Antibody variants against a tail assembly chaperone

A lone tryptophan sat among the aliphatic, polar and charged residues of a mostly helical site on the target, a tail assembly chaperone from Actinomycetes. Every structure and outcome here was computed, and nothing was measured.

Target sequence: MANSNLNLTELLAQRAEATGVEEGRAPFDFVATDGPKKGETLTFTVRDSMFFTDDDYDELNEISEDNNIEDVAAFWMGDDEWDRFVEAGGTPRMIVLIVQRKAELEQGTDANGRPTRRNRSQRRAAGRKR

Starting antibody Fv: VH: EVQLVQSGAEVKKPGESLKISCKGSGYDLYHYFIGWVRQMPGKGLEWMGIILISKGKTRYSPSFQGQVTISADKSITTAYLQWSSLKASDTAMYYCARGNGAVLPPLLQLWGQGTLVTVSS VL: DIVMTQTPLSSPVTLGQPASISCRSSQSLEDEYGFSFLSWLQQRPGQPPRLLIYEASQRYSGVPDRFSGSGAGTDFTLKISRVEAEDVGVYYCMQYLQYPLTFGGGTKVEIK

The two are predicted to dock like this:
């Protein structure tokens, strides 16, 4: 059962233990439906928006304007991981749903400082100009 | 816990101006979209438009283009809905709703408590 | 604009019995990848709307499993398997495939 309280430290620890995954990414498992590893359980990752820069958000917003969820999915996985996922039978729909679900779980976390989880300084949020 | 907080109810006369607000409770909305939705008394929901707080970029429903102004102050991560000259027909409940940009148009997932605007002579 | 049509307008239901609400769109809400840009909202009396279902069938966090969504293309259904007193309110479908976002006219669920 999914825990409605999500902690960034717990999420990062789970990723590190599960896969040796790079910081700033979140793992998920998928049973391959296609490709040379069909039938195997594989681990893939998506980017973690907690580590997005302003440029990352700008890129995501531009991609989303075209309402093409394949481009959105590729952005969230990066090109190499996306290619590997597609070879295994993965779809853009799966990635968009996974990303949405993770965002819901983060929003449900009862936490000091949780809501905005951007790592830029709080003083930047108060008066920043770019 | 995570909520949108709107400014309080307003009682106005026709011809007066009004600006109502929407803000995150204890967090900023900098990278979020905020949509505005009207509900006239006893009626359904009508999407008015949306703004990306960080950029001030707006889109309006054709039905509301030129009728209201949607704006934001990104320094305090607050969205606004504004009329220059209210009409009695503007009497309604006004909701703000938050969406992210994972897809656009964004899914409206969290809703504010609403701001009741009453316009009467 | 995509026109969203809900039926019925009112659904009086005996407590503990199922309810079913239909939503039809004037064009397909499905993209070439099978994503359905359809959500369901609940508005209890005197309260703001609350997201129940997105992508036609995905329950939003905290939504009880007695709520289920189904459908594709232009035809969508929200079901409540056993209506409880707290389920009284108006239910709306909403499309988010394209601007402007549009809602169905609403279906009032009430206990008879």
């Amino acid at each position: 059962m999914a825990n409605s309280n999500l902690n960034l430290t717990e999420l990062l620890a789970q990723r590190a233990e599960a896969t040796g995954v790079e910081e700033g990414r979140a793992p998920f498992d998928f049973v391959a439906t296609d490709g040379p590893k069909k039938g195997e359980t594989l681990t893939f990752t998506v980017r973690d928006s907690m580590f997005f820069t302003d440029d990352d958000y700008d890129e995501l917003n531009e991609i989303s304007e075209d309402n093409n969820i394949e481009d959105v999915a590729a952005f969230w996985m990066g090109d190499d991981e996306w290619d590997r996922f597609v070879e295994a039978g993965g779809t853009p729909r799966m990635i968009v749903l996974i990303v949405q679900r993770k965002a819901e779980l983060e929003q449900g976390t009862d936490a000091n400082g949780r809501p905005t989880r951007r790592n830029r300084s709080q003083r930047r949020a108060a008066g920043r100009k770019r | 816990e995570v909520q949108l907080v709107q400014s309080g109810a307003e009682v106005k006369k026709p011809g007066e101006s009004l600006k109502i607000s929407c803000k995150g409770s204890g967090y900023d909305l900098y990278h979020y979209f905020i949509g505005w939705v009207r509900q006239m008394p006893g009626k359904g929901l009508e999407w008015m438009g949306i703004i990306l707080i960080s950029k001030g970029k707006t889109r309006y429903s054709p039905s509301f283009q030129g009728q209201v102004t949607i704006s934001a102050d990104k320094s305090i991560t607050t969205a606004y809905l504004q009329w220059s000259s209210l009409k009695a027909s503007d009497t309604a409940m006004y909701y703000c709703a938050r969406g992210n940009g994972a897809v656009l148009p964004p899914l409206l997932q969290l809703w504010g408590q609403g701001t009741l605007v009453t316009v009467s002579s | 604009d995509i026109v969203m049509t809900q039926t019925p307008l009112s659904s009086p239901v005996t407590l503990g019995q199922p309810a079913s609400i239909s939503c039809r769109s004037s064009q397909s809400l499905e993209d070439e990848y099978g994503f359905s840009f359809l959500s369901w909202l609940q508005q209890r009396p005197g309260q703001p709307p609350r997201l129940l279902i997105y992508e036609a069938s995905q329950r939003y966090s905290g939504v009880p499993d007695r709520f289920s969504g189904s459908g594709a293309g232009t035809d969508f259904t929200l079901k409540i398997s056993r209506v409880e007193a707290e389920d009284v309110g108006v239910y709306y479908c909403m499309q988010y495939l394209q601007y402007p976002l549009t809602f169905g006219g609403g279906t009032k669920v009430e206990i008879k």

Numbering runs sequentially along each chain. Antibody residues are marked heavy or light, and all others belong to the target. Each variant was built on the baseline, the best design up to that point.

Variant 1 combined light Y33H, G34D and Y60R, and the modelled interaction got stronger. In CDR-L2, light R60 traded the tyrosine's hydrogen bond to Q107 for a salt bridge with E104 and a bond to the T109 backbone. In CDR-L1, light H33 still lay against I69, E70 and P92, without the hydrogen bond to E70, while light position 34 only grazed R93. Charge pairing may have helped, but the pose also shifted. All three swaps were kept.

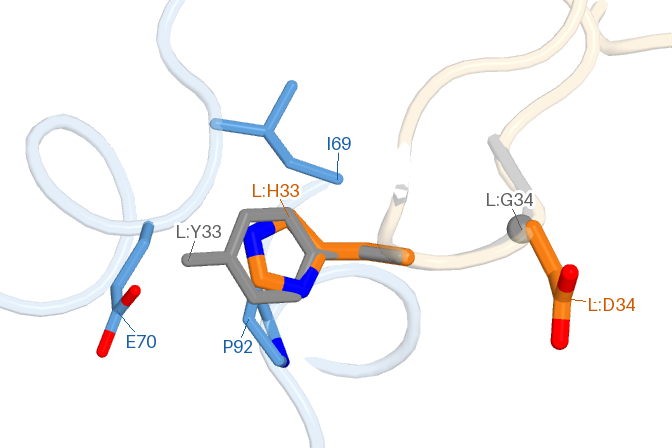
Light Y33H and G34D near target I69, E70 and P92, with old side chains gray (overlaid on the new pose), new ones orange and target residues blue. These views use one predicted model apiece and draw its polar contacts as dashes; some don't hold up in repeat predictions, and the text doesn't count them.

Variant 2, with heavy A102K, L104Y and L107V plus light R60I, weakened the modelled interaction. In CDR-H3, heavy K102 met Y57 but lost the backbone hydrogen bond to W76, heavy Y104 left V96 for N67, I69 and V72, and heavy V107 lost a faint touch on Q100. Light I60 could not keep the E104 salt bridge, one plausible cost.

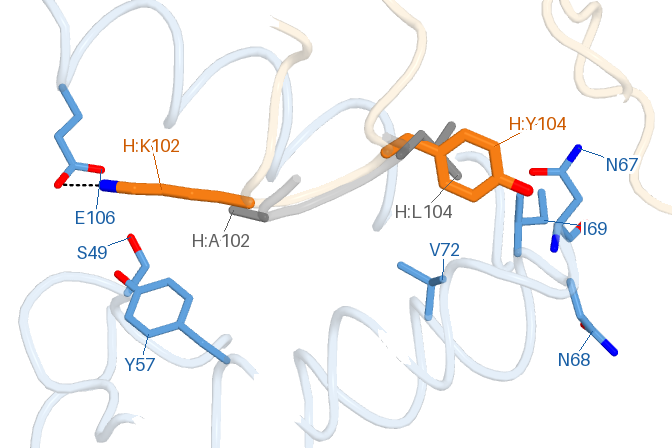
Heavy L104Y and A102K with target Y57, N67, I69 and V72.

Variant 3 carried heavy A102V and P106G and gave a stronger modelled interaction. Where alanine had bonded to W76 through its backbone, heavy V102 nestled against Y57, L60 and W76, suggesting that a branched nonpolar side chain suited this hydrophobic patch. Heavy position 106 made no lasting contact either way, though glycine may have relaxed the loop. This became the baseline.

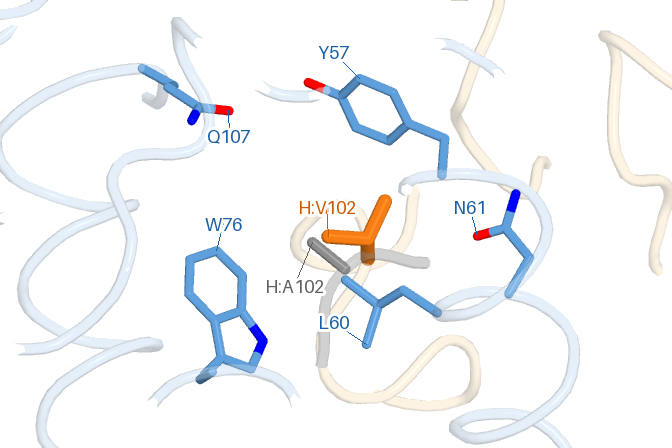
Heavy A102V with target Y57, L60 and W76.

With heavy Y32F, G99N, V103A and Q109E in variant 4, the modelled interaction grew stronger. The contacts did not explain why. Heavy F32 lost the hydrogen bond to Q107, heavy N99 stayed off the target, and heavy A103 gave up packing against V96 and V99. Heavy E109 still bonded to Q100 but brought a like charge near E104. The pose shifted, and all four swaps were carried forward.

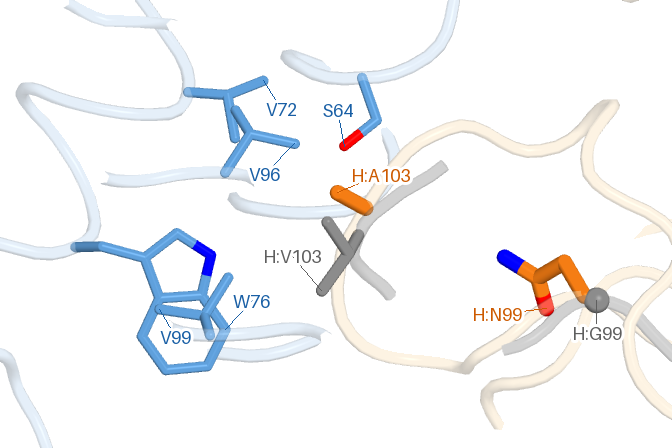
Heavy V103A and G99N with target S64, V72, V96 and V99.

Variant 5 introduced heavy Y30R and H31E with light R59Q, and the modelled interaction weakened. In a shifted pose, both new CDR-H1 residues rested on Y57, but the backbone hydrogen bond from heavy position 31 to N61 disappeared. Glutamate may have been a poor neighbour for acidic D54 and D58. Light Q59 preserved the backbone bond to R101.

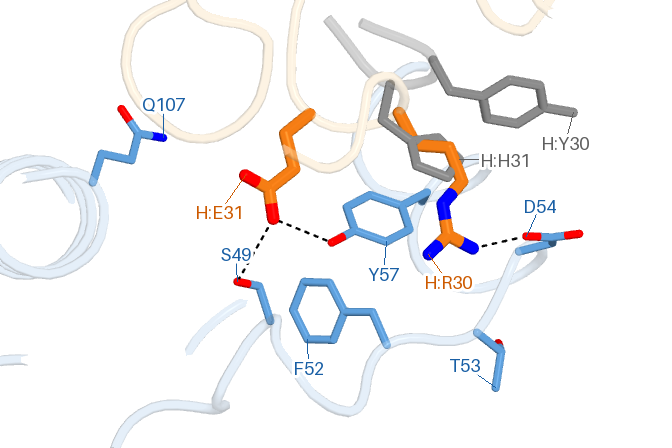
Heavy H31E and Y30R near target D54 and Y57, with the old binder overlaid on the new pose.

Heavy Y27T and D28V, in variant 6, left the modelled interaction about the same, so the baseline stood. A glancing contact from heavy Y27 to Q122 vanished, as did the salt bridge from heavy D28 to R124. That bridge was perhaps dispensable, or offset as the pose moved.

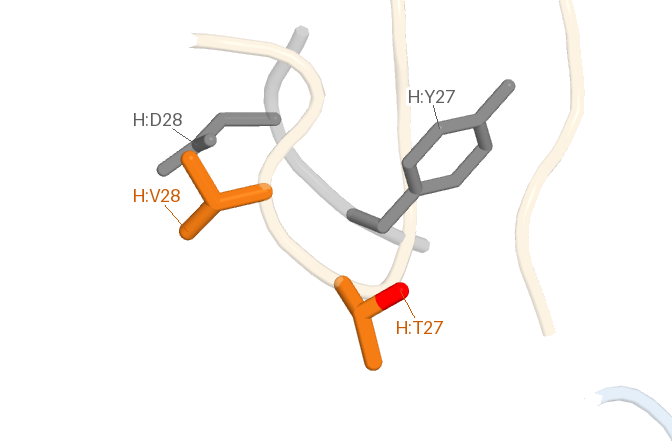
Heavy D28V and Y27T, with the old binder overlaid on the new pose and no target residue close enough to draw.

Variant 7 paired heavy V102L with light D31V and produced a weaker modelled interaction. Heavy V102 had been touching W76, V99 and target A103, whereas leucine held only W76, suggesting that the longer side chain fitted less well. Light V31 lost the aspartate's faint contacts with N67 and I69, which may also have mattered.

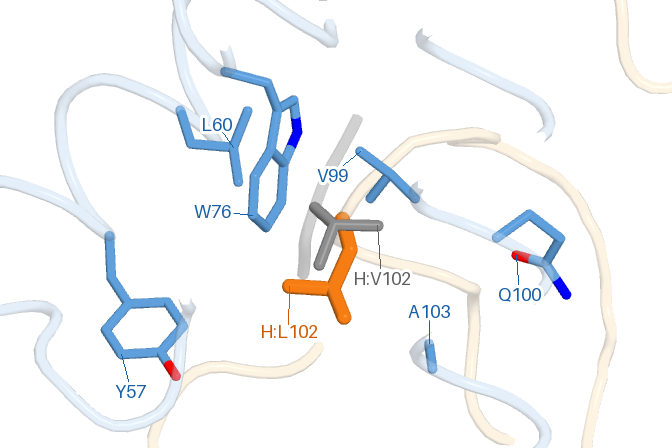
Heavy V102L with target W76, V99 and A103.

In variant 8, heavy H31D and L104S with light Y54K made the modelled interaction weaker. Light Y54, a framework residue, had spanned L97, Q100 and E104 and hydrogen bonded to R101 and E104, but lysine reached only Q100. Heavy D31 lost the backbone bond to N61, heavy position 104 remained marginal, and the pose shifted. Losing the broad tyrosine ring was a likely contributor.

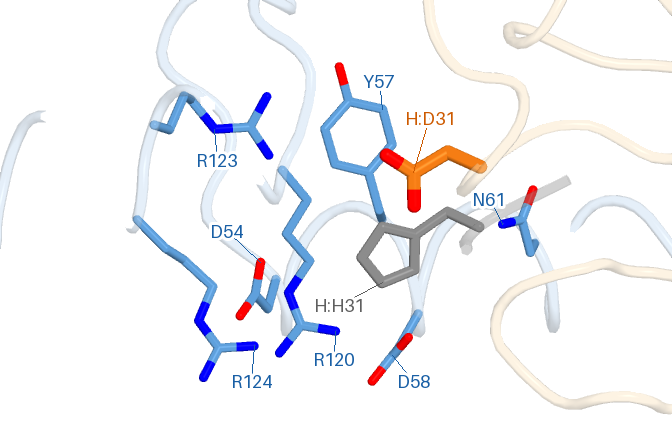
Heavy H31D with target D54, Y57, D58 and N61.

Variant 9 brought heavy G56S and A103V with light S36N and Y96F, and the modelled interaction held level. Heavy V103 regained packing on V96 and V99 and added Q100, to no evident benefit. Heavy S56 and light N36 stayed clear of the target, and light F96 kept the backbone bond to N67. None was retained.

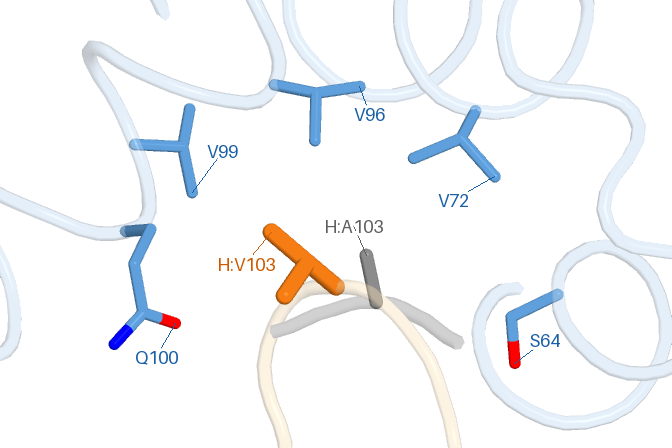
Heavy A103V with target V96, V99 and Q100.

After heavy Y30R and light H33I in variant 10, the modelled interaction was weaker. Heavy R30 turned a passing contact with D54 into a salt bridge, but light I33 let go of I69 and E70, keeping only P92. A flat ring, histidine or tyrosine, seemed to cover that patch better, although the arginine could not be cleared of blame.

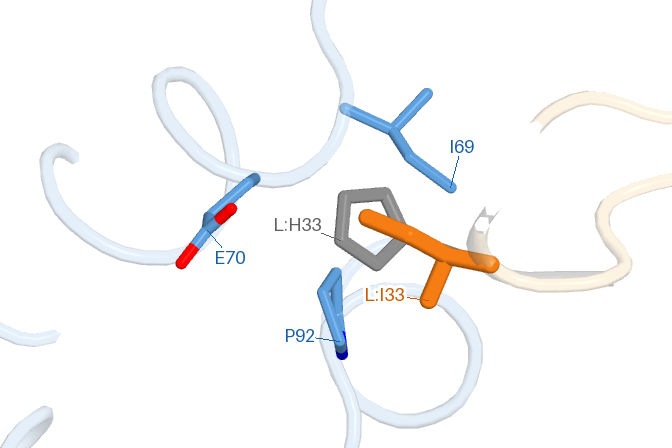
Light H33I with target I69, E70 and P92.

Variant 11, made of heavy H31Y and F32Y with light L97R, scarcely changed the modelled interaction and was set aside. Heavy Y31 kept the Y57 and N61 contacts and added a hydrogen bond to D54, perhaps balanced by bonds to Q100 lost elsewhere. Heavy Y32 found no steady partner, and light R97 maintained the backbone bond to N67.

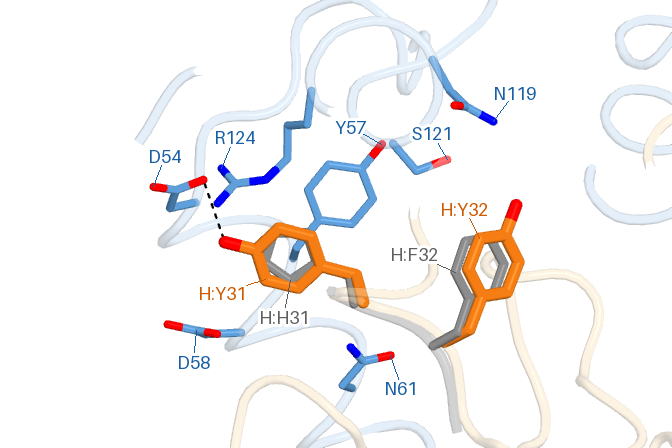
Heavy H31Y and F32Y with target D54, Y57 and N61.

Variant 12 reverted two positions through heavy A103V and light D34G, with no real change in the modelled interaction. Valine reached V99 and Q100, while glycine brushed R93 as aspartate had. Neither earlier swap appeared essential, though both stayed in the baseline.

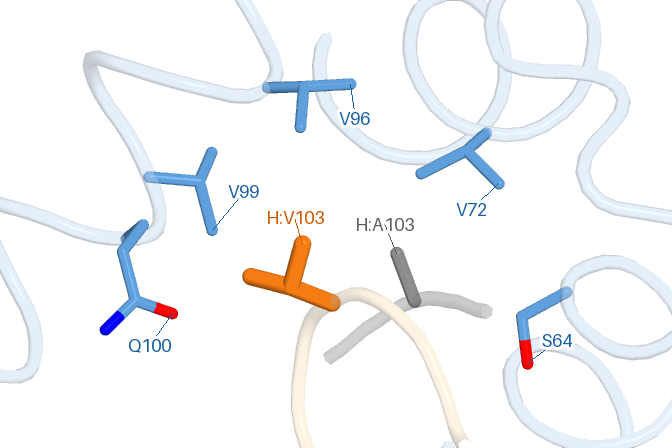
Heavy A103V beside target V99 and Q100.

For variant 13, light R60K and Q98E, the modelled interaction was much as before. Light R60 only skimmed E104 in this baseline, and lysine did likewise, so there was no salt bridge to lose. Light E98 came just within reach of N67. Neither swap was adopted.

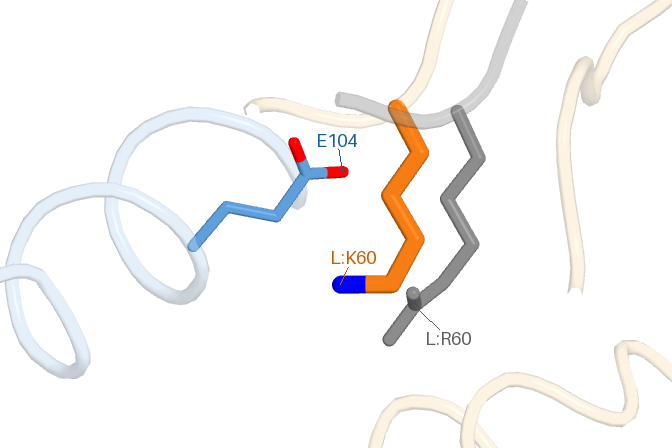
Light R60K with target E104.

Light Y96F and L97R in variant 14 left the modelled interaction level and the baseline in place. Both CDR-L3 positions bonded to N67 through the backbone before and after, which probably explained their tolerance.

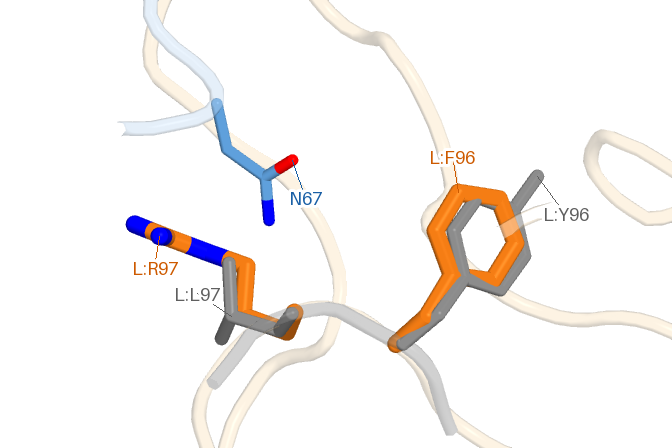
Light Y96F and L97R with target N67.

Variant 15 joined heavy N100S to light F37L, and the modelled interaction got weaker. Serine kept the hydrogen bond to target Q100 but lost the asparagine's packing there, and leucine hardly reached N67, where phenylalanine had rested. The pose shifted, and the smaller side chains plausibly left a looser fit.

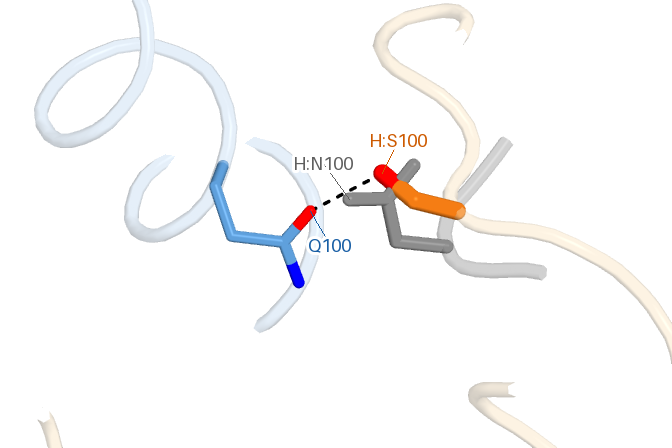
Heavy N100S with target Q100.

Variant 16, heavy N100H with light S61L, gave a comparable modelled interaction and was not kept. Histidine still lay against target Q100 but moved its hydrogen bond to E104. Leucine kept the backbone bond to E104 and exchanged the serine's side-chain bond for packing on E104 and L105. These trades apparently evened out.

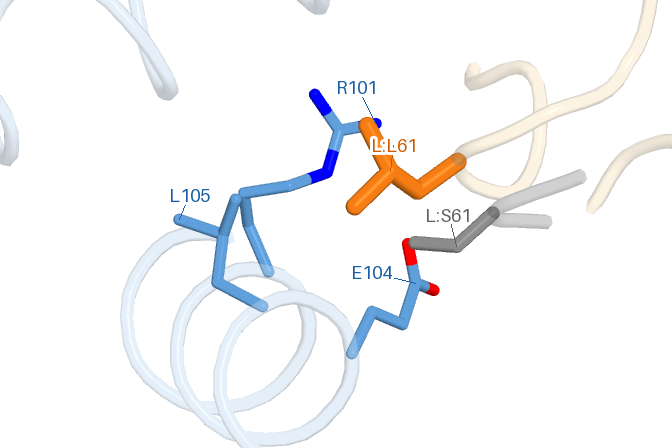
Light S61L with target R101, E104 and L105.

The best design overall was variant 4, whose modelled interaction was far stronger than the starting one and whose interface was confidently predicted. It carried light Y33H, G34D and Y60R and heavy Y32F, G99N, A102V, V103A, P106G and Q109E.

Final sequence: VH: EVQLVQSGAEVKKPGESLKISCKGSGYDLYHFFIGWVRQMPGKGLEWMGIILISKGKTRYSPSFQGQVTISADKSITTAYLQWSSLKASDTAMYYCARNNGVALPGLLELWGQGTLVTVSS VL: DIVMTQTPLSSPVTLGQPASISCRSSQSLEDEHDFSFLSWLQQRPGQPPRLLIYEASQRRSGVPDRFSGSGAGTDFTLKISRVEAEDVGVYYCMQYLQYPLTFGGGTKVEIK

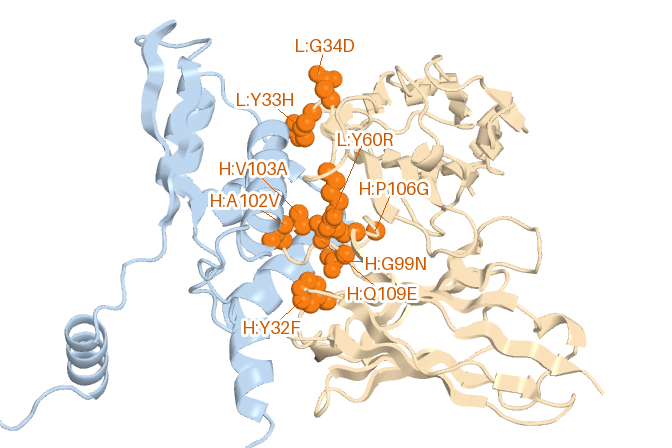
The final complex, with the target pale blue, the binder pale orange and side chains that differ from the start as orange spheres.

The predictions favored a compact nonpolar residue at heavy 102, with valine against W76 and V99, and a polar one at heavy 100 large enough to pack on target Q100. On the light chain they favored rings: light H33 over I69, E70 and P92, light F37 on N67, and light Y54 along the helix from L97 to E104. Light F35 on V96 and salt bridges from heavy K55 to D58, heavy K57 to E65 and light E55 to R93 also supported the interface, but were never varied. Since swaps always came in groups, the cautions remained inferences: the predictions leaned against acids at heavy 31, arginine at heavy 30, longer side chains at heavy 102, serine at heavy 100, and removing the rings at light 33, 37 or 54.